The target is the capsular polysaccharide assembling protein CapF C-terminal domain-containing protein from Chitinophagaceae.

Target sequence: MVSVTPVTEIGADARGTTHVFDNDRTGQLMVTYRVAGSVSGRHYHTGRSPHKNPERLVLMSGTAVINWLHIETKATGSCTATAPAIIEIQPLAWHEVVAQTDIAVLELNSLKDGRGDTFNMEGNALY

Starting minibinder: GPPPTFTRADAEELERAAREAVRRAPGNATYRRYHADARAILAAVRRDGELPAGGRPDSDDPALRYTVSELIFMLDQVKRFLRQQ

In silico complex, binder last:
Amino acid sequence: MVSVTPVTEIGADARGTTHVFDNDRTGQLMVTYRVAGSVSGRHYHTGRSPHKNPERLVLMSGTAVINWLHIETKATGSCTATAPAIIEIQPLAWHEVVAQTDIAVLELNSLKDGRGDTFNMEGNALY
Amino acid sequence: GPPPTFTRADAEELERAAREAVRRAPGNATYRRYHADARAILAAVRRDGELPAGGRPDSDDPALRYTVSELIFMLDQVKRFLRQQ
Repeated sequence: MVSVTPVTEIGADARGTTHVFDNDRTGQLMVTYRVAGSVSGRHYHTGRSPHKNPERLVLMSGTAVINWLHIETKATGSCTATAPAIIEIQPLAWHEVVAQTDIAVLELNSLKDGRGDTFNMEGNALY
Repeated sequence: GPPPTFTRADAEELERAAREAVRRAPGNATYRRYHADARAILAAVRRDGELPAGGRPDSDDPALRYTVSELIFMLDQVKRFLRQQ
């Protein structure tokens, strides 16, 4: 339901490291900063929004925990992401993202993605 | 299926279990959040005699933030952690 994949490191020197990933999502993307201890999400999507099928987040700095529940199967889980990492969240996975540290995230979706397709754990529309 | 329920006893159990989870994993931000919010929920239940209507994820009031299903999820997560210790 939720996967975490390290972003591939391709080089390192005295200045730091360089990482790459392939991206096929065009248009508006979002940059999000969250303080340590904060919780984001607490919803699911059904996949009608193309860039929420799956939802892809690039954790650029820090550490986050993703706690999740699949709305249909009721399976649950918890994943830890340490930057740099790609977090993929499938449709019907209700999820919360808990910042363990301050985090910076590149969301591979527009502001409009998820409109009319965002629900709480009881299936009630949120926006 | 029948709608889920979350009683005052469940709220008391969530506060106790989250408090213990924080003791065992003090660096875990999930359990710190659950414990802080469980204290607010329990205070509201004790003040008002019932679980407040929730499901407002952006609310500044933790007692209004969670649906019943989300509270059950939180309790299950904490209890599962404690059993694995």

All structures and binding effects here are computed rather than measured, and could be mistaken.

## Trial 1

Q: In binder helix 3, Glu70 rests against target Trp94 and Met121, and Arg80 hydrogen-bonds to target Thr76. Is E70H+R80K worse at binding than the starting design, the first baseline?

A: Yes, it is predicted to be far worse, with no reliable bound arrangement. Histidine removes a negative charge and lysine shortens arginine's reach, so either substitution could be responsible. Neither is kept.

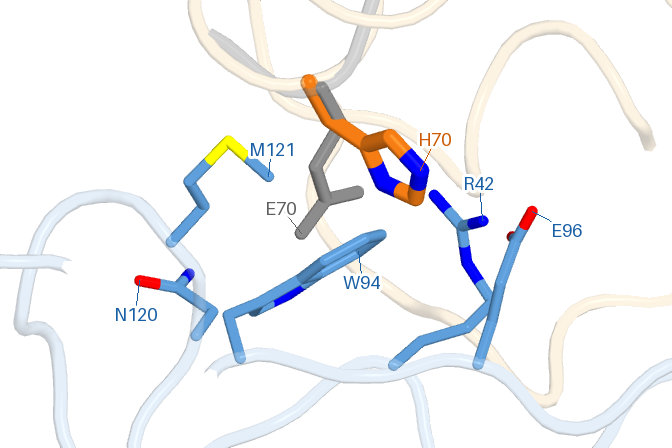
E70H laid onto the baseline pose, with the old side chain gray, the new one orange, and target residues including Arg42, Trp94 and Met121 blue. In every panel, a dashed line is a polar contact in that particular model; the text counts only contacts that most of the models share.

## Trial 2

Q: Binder Thr30, in helix 2, hydrogen-bonds to target Asn67. Binder Phe73, in helix 3, lies against target Asn67, Trp68, Leu69, Thr76, Trp94 and Met121. After T30A+F73Q, how well does the design bind?

A: Probably far less well, and the baseline stays. No dependable complex emerges. Polar glutamine is likely a poor match for this largely hydrophobic patch, though alanine also gives up a hydrogen-bonding hydroxyl.

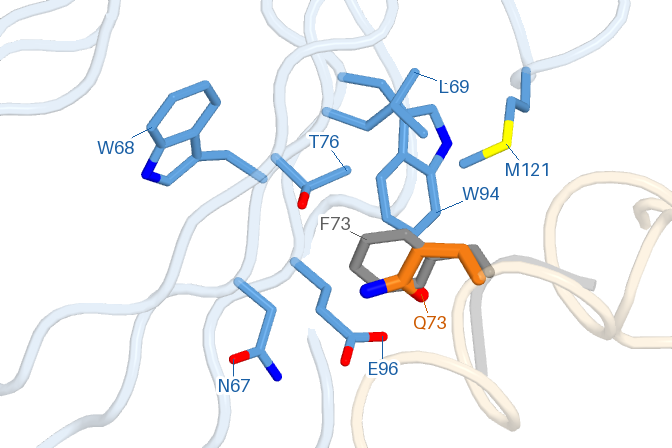
F73Q with target residues including Leu69, Trp94 and Met121.

## Trial 3

Q: Binder Arg33, in helix 2, touches target Val39 and hydrogen-bonds to the backbone of target Gly37. Binder loop residue Thr67 leans on target Glu122. Would R33A+T67I leave the design binding any differently?

A: Yes, much more weakly in the prediction, so it is dropped. The binder cannot be placed with confidence. Alanine lacks arginine's reach, and isoleucine puts a nonpolar group beside an acid; either may hurt.

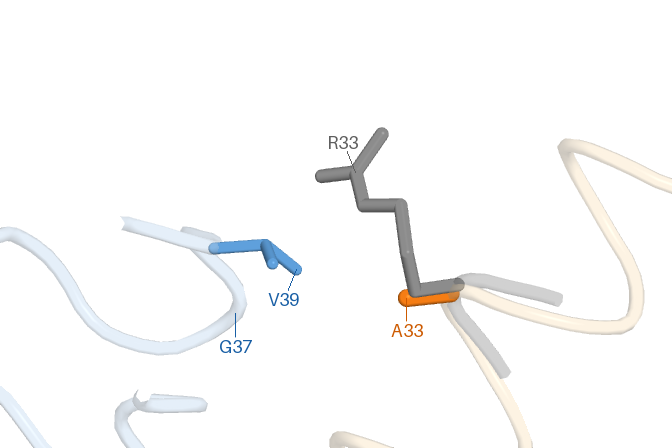
R33A with target Gly37 and Val39.

## Trial 4

Q: T67I+F73Y alters the binder's threonine beside target Glu122 and its ring against target Leu69 and Trp94. Does it improve recognition?

A: No, predicted recognition worsens greatly, leaving no convincing binding mode, and the baseline stands. Tyrosine's hydroxyl may be hard to accommodate in the patch, but T67I has now appeared in two heavy losses and could account for both.

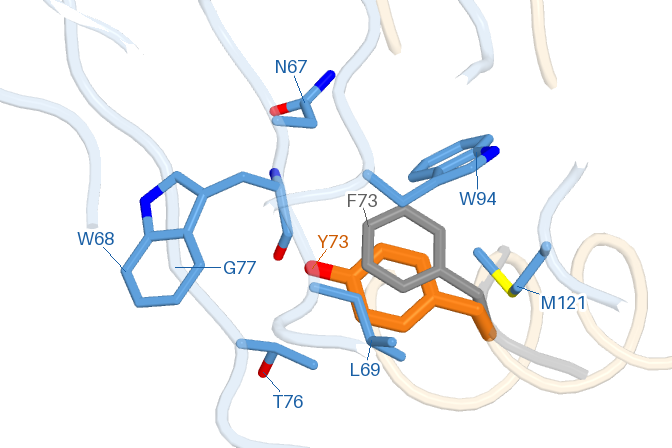
F73Y laid onto the baseline pose, near target Leu69, Thr76 and Trp94.

## Trial 5

Q: Binder Ala29, in helix 2, touches target Gln100 and makes a backbone hydrogen bond to it. Binder Ser69, in helix 3, contacts target Met121 and bonds to target Glu122 through both backbone and side chain. Is A29G+S69V worse at binding?

A: Yes, it is computed to be much worse and is discarded. Its position on the target is uncertain. Valine cannot reproduce serine's hydroxyl bond, and flexible glycine may loosen helix 2.

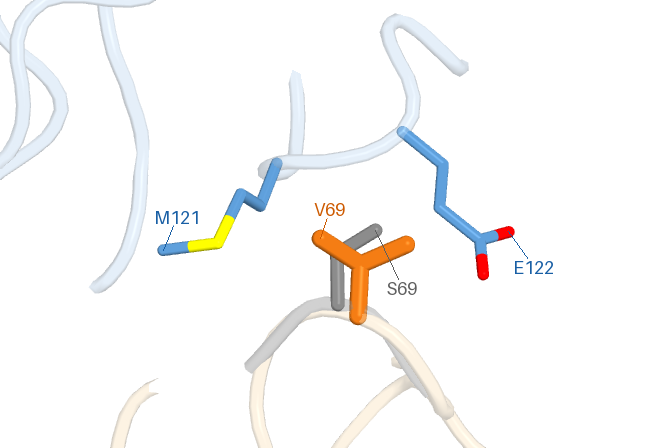
S69V with target Met121 and Glu122.

## Trial 6

Q: A29E+E70I replaces the binder's alanine against target Gln100 and its glutamate against target Trp94 and Met121. How well does this variant bind?

A: Probably far less well than the baseline, which remains. No trustworthy placement is found. Isoleucine might seem suited to those hydrophobic neighbours, but target Arg42 is also close and may favor an acid. The added bulk and charge at binder position 29 could matter too.

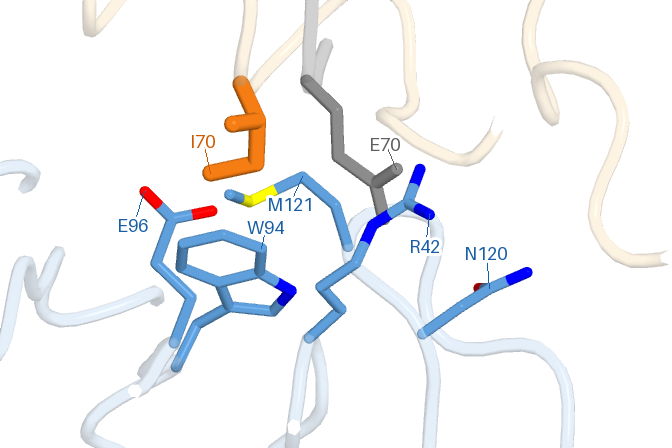
E70I with target residues including Arg42, Trp94 and Met121.

## Trial 7

Q: Binder loop residue Gly54 has no lasting target contact, while Gln77 in helix 3 only grazes target Asn67, Thr76, Gly77 and Ser78. Would G54N+Q77H make the design bind differently?

A: Yes, it is predicted to bind more strongly and becomes the baseline. His77 sits against target Asn67 and hydrogen-bonds to it, while Asn54 stays off the interface. Binder Thr67 gains a hydrogen bond to target Glu122, and binder Phe73 and Arg80 lose their hold on target Thr76. Histidine's flat, polar ring plausibly suits the asparagine's amide, although an effect of Asn54 on the loop cannot be excluded.

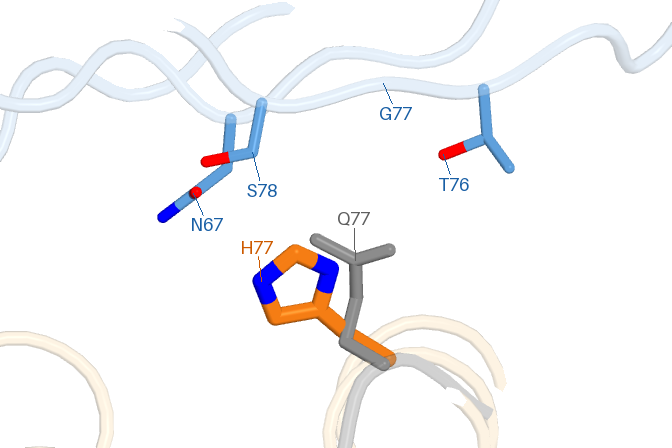
Q77H with target Asn67, Thr76, Gly77 and Ser78.

## Trial 8

Q: Binder Tyr34, in helix 2, touches and hydrogen-bonds to target Glu96, and binder loop residue Tyr66 lies against target Arg42. Does Y34K+Y66W improve recognition?

A: No, modelled recognition falls sharply, and neither substitution is kept. There is no reliable complex to inspect. Lysine could in principle pair with the glutamate, but it may miss the packing of tyrosine's ring, or tryptophan may crowd the loop.

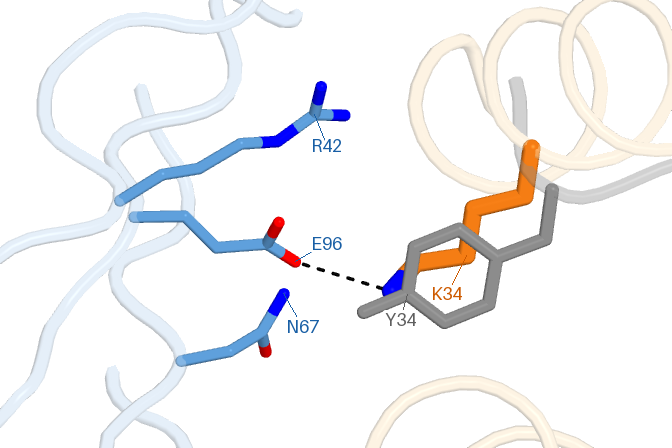
Y34K with target Arg42, Asn67 and Glu96.

## Trial 9

Q: Binder Arg33 reaches target Gly37 and Val39, and binder Thr67 now hydrogen-bonds to target Glu122. Is R33F+T67K worse at binding than the baseline?

A: Yes, it is expected to be far worse and is set aside. The binder finds no clear seat. Phenylalanine cannot donate arginine's hydrogen bond, and lysine may be too long to replace threonine, despite a charge that complements the target's glutamate.

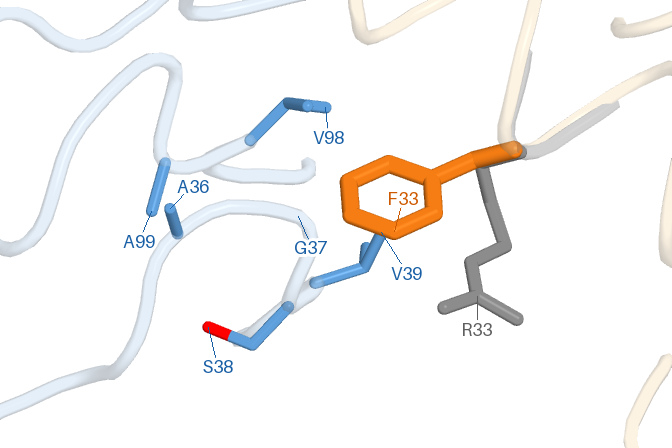
R33F laid onto the baseline pose, near target Gly37, Val39 and Val98.

## Trial 10

Q: Y66F+F73R removes the hydroxyl from the binder's tyrosine beside target Arg42 and replaces its ring on the target's Trp94 patch. How well does the binder bind afterwards?

A: Probably much less well, so the baseline holds. The binder shifts, neither new residue keeps a steady contact, and helix 2 loses its bonds to target Gln100 and Gly37. The cost of burying arginine's charge is a likely cause, though Y66F is not tested alone.

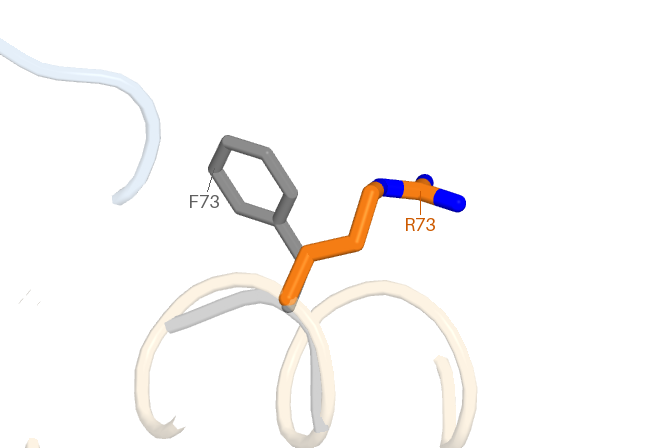
F73R with the old binder laid onto the new pose and no target residue near enough to draw.

## Trial 11

Q: Binder loop residue Leu64 makes no persistent contact with the target. Would L64N change binding at all?

A: Yes, predicted binding is stronger, and L64N joins the baseline. Asn64 also stays clear of the target, but binder Pro57 settles against target Arg42 and Leu126, and binder Ser69 against target Glu122. Binder Arg33 and Thr67 lose their hydrogen bonds to the target, and binder Glu70 loses a salt bridge to target Arg42. This mixed exchange does not clearly explain the gain; asparagine may favor a better-fitting loop shape.

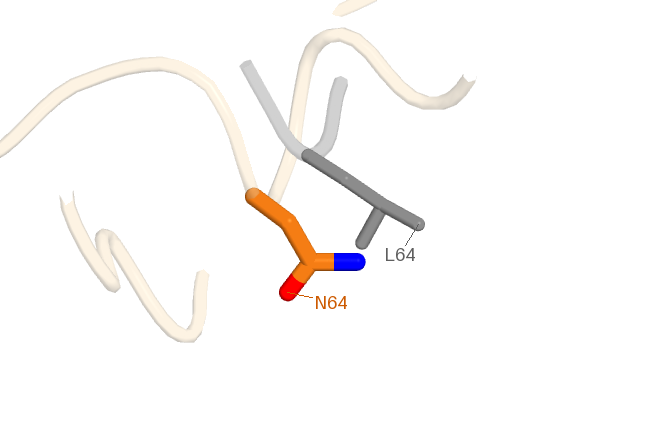
L64N, with no target residue close enough to show.

## Trial 12

Q: Binder loop residue Gly55 just brushes target Asn120 and Leu126. Does G55M confer improved recognition?

A: No, predicted recognition worsens, and glycine stays. Met55 finds no steady partner. Binder Pro57 leaves target Arg42 and Leu126, and binder Glu70 loses a hydrogen bond to target Trp94, although binder Thr67 and His77 gain contacts. The loop may need glycine's small size or backbone freedom.

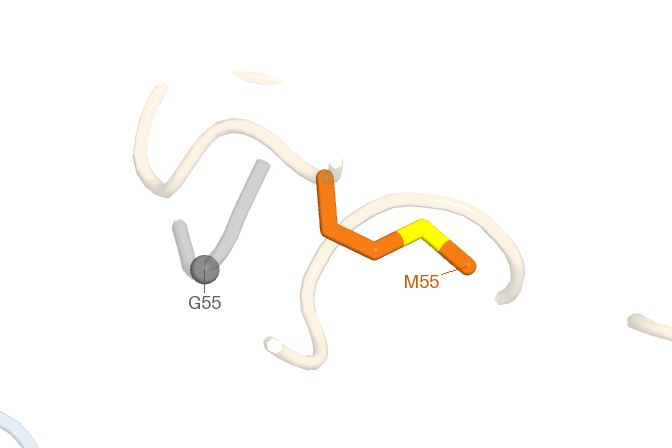
G55M with the old binder laid onto the new pose and no target residue within drawing range.

## Trial 13

Q: Binder loop residue Pro57 rests on target Arg42 and Leu126. Binder Glu70 hydrogen-bonds to target Trp94 and the backbone of target Met121. Is P57M+E70L worse at binding?

A: Yes, far worse by prediction, so it is not kept. No credible bound arrangement appears. Leucine cannot make glutamate's side-chain hydrogen bonds, and methionine lacks proline's rigidity, so both substitutions may contribute.

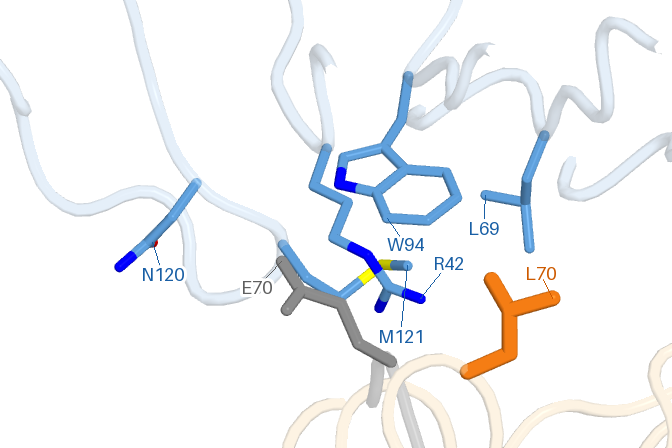
E70L with target residues including Arg42, Trp94 and Met121.

## Trial 14

Q: Ala36 and Ala44 lie in binder helix 2, neither in steady contact with the target. After A36I+A44V, how well does the design bind?

A: Probably better than before, and both substitutions enter the baseline. Neither new side chain engages the target, but binder Phe73 regains its contact with target Thr76. Larger hydrophobic residues may firm up the binder's own packing, though the contacts establish neither this nor which substitution matters.

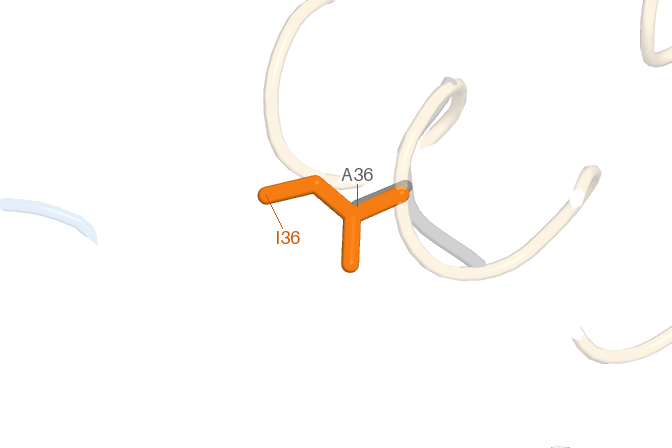
A36I, with no target residue near enough to appear.

## Trial 15

Q: Binder Thr67 now nestles against target Asn120 and Glu122. Would T67M leave the design binding any differently?

A: Yes, it is expected to bind far more weakly, and threonine is retained. Met67 touches the same residues, and binder Arg33 recovers its bond to target Gly37. However, binder Gly27 and Gly55 lose backbone hydrogen bonds to target Gln100 and Asn120 respectively, and binder Pro57 leaves target Arg42. The longer side chain may keep its local contacts at the expense of the wider fit.

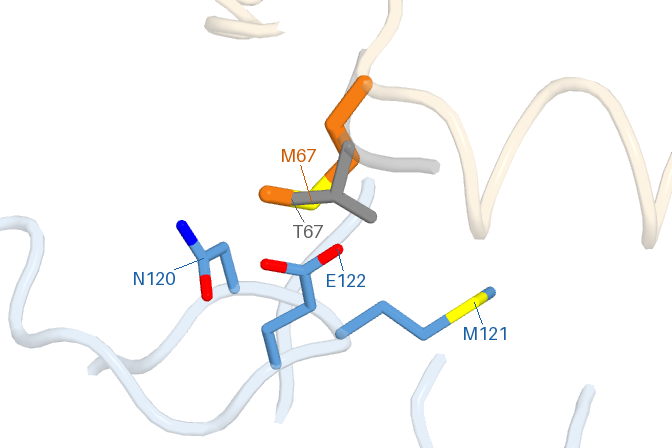
T67M with target Asn120, Met121 and Glu122.

## Trial 16

Q: P57M by itself replaces the binder's proline against target Arg42 and Leu126. Does it improve recognition?

A: No, computed recognition is much poorer, and the baseline is unchanged. Met57 holds no steady contact, binder Gly55 loses its bond to target Asn120, and binder Phe73 slips off target Thr76. Proline probably both supplies a compact contact surface and shapes the loop. This substitution could therefore explain the loss in trial 13 without E70L.

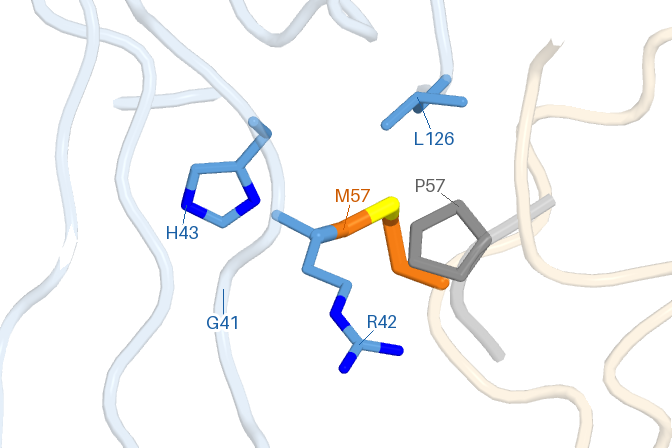
P57M with target Gly41, Arg42, His43 and Leu126.

## Trial 17

Q: P57E+F73W puts an acid where the binder's proline meets target Arg42 and Leu126, and enlarges the binder's ring on the target's Trp94 patch. Is it worse at binding?

A: Yes, it is modelled as far worse and is dropped. Glu57 only skims the target around Arg42, and binder Gly55 and Tyr66 lose hydrogen bonds to target Asn120 and Arg42. Trp73 keeps much of the patch and hydrogen-bonds to target Thr76, but no longer touches target Trp68. Losing proline may be sufficient, so tryptophan's own effect is unresolved.

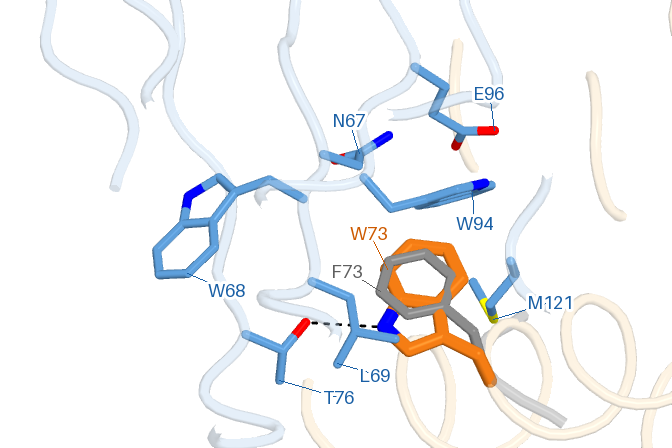
F73W with target residues including Trp68, Thr76 and Trp94.

## Trial 18

Q: Binder Thr30 hydrogen-bonds to target Asn67, and the backbone of binder Gly55 to target Asn120. After T30A+G55Y, how well does the design bind?

A: Probably far less well, so the baseline stays. Ala30 trades the hydrogen bond for a contact with target Val98, and Tyr55 finds no lasting partner. Binder Pro57 comes away from target Arg42 and Leu126, as it does with G55M. This suggests that bulk at position 55 displaces the loop, though T30A may add to the loss.

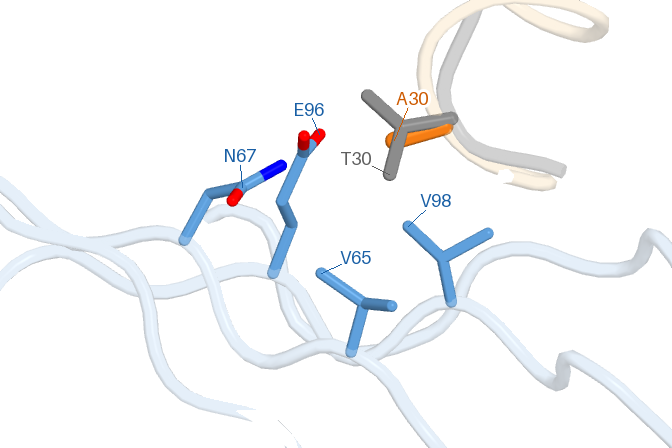
T30A with target Val65, Asn67, Glu96 and Val98.

## Trial 19

Q: Binder Glu70 lies against target Trp94 and Met121 and hydrogen-bonds to both. Would E70W make the design bind differently?

A: Yes, far more weakly in the prediction, and it is not adopted. No dependable complex forms. Tryptophan is probably too bulky here, and it cannot accept hydrogen bonds as a carboxylate does. That lost chemistry is also consistent with the paired trials placing histidine, isoleucine or leucine here.

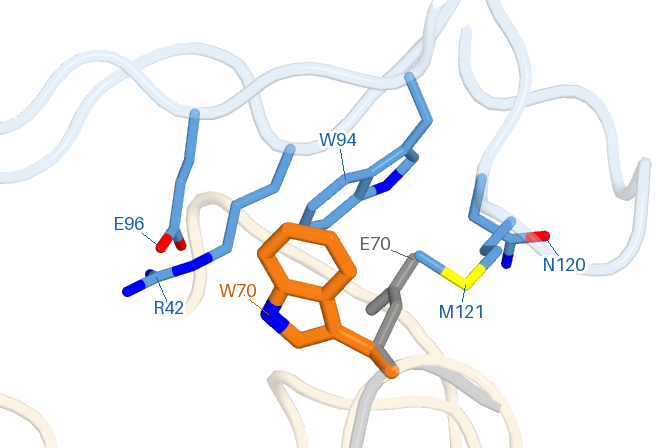
E70W laid onto the baseline pose, near target Arg42, Trp94 and Met121.

## What the target wants

The best design carries A36I+A44V+G54N+L64N+Q77H and is predicted to bind far better than the start, with a confidently modelled interface.

Its sequence is: GPPPTFTRADAEELERAAREAVRRAPGNATYRRYHIDARAILAVVRRDGELPANGRPDSDDPANRYTVSELIFMLDHVKRFLRQQ

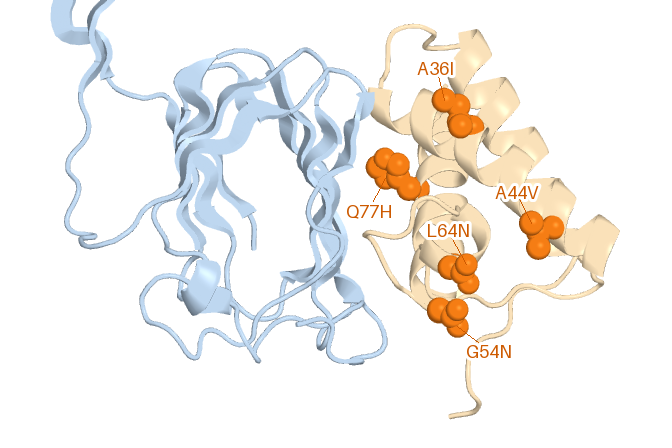
The whole final complex, with the target pale blue, the binder pale orange, and side chains that differ from the start as orange spheres.

The predictions favor a hydrophobic anchor surrounded by well-placed hydrogen bonds. In binder helix 3, Phe73 covers the patch around target Leu69, Trp94 and Met121. Beside it, the carboxylate of binder Glu70 bonds to target Trp94 and the Met121 backbone. Target Glu122 is held by the binder's compact Thr67, its Val68 backbone and its small, polar Ser69.

In binder helix 2, the hydroxyls of Thr30 and Tyr34 suit target Asn67 and Glu96, and Arg33 rests on target Val39. The backbones of binder Gly27 and Ala29 bond to target Gln100. In the binder's long loop, the predictions favor glycine at 55 beside target Asn120 and proline at 57 against target Arg42 and Leu126, with binder Tyr66 also engaging that arginine.

Single substitutions argue most directly against methionine at binder positions 55, 57 and 67 and tryptophan at 70. Replacing Phe73 or adding an apparently complementary charge also fares poorly, though only paired substitutions test these. The predicted gains all come from positions with little or no initial target contact, which favors preserving the central side chains and adjusting the rim, loop and helix that support them.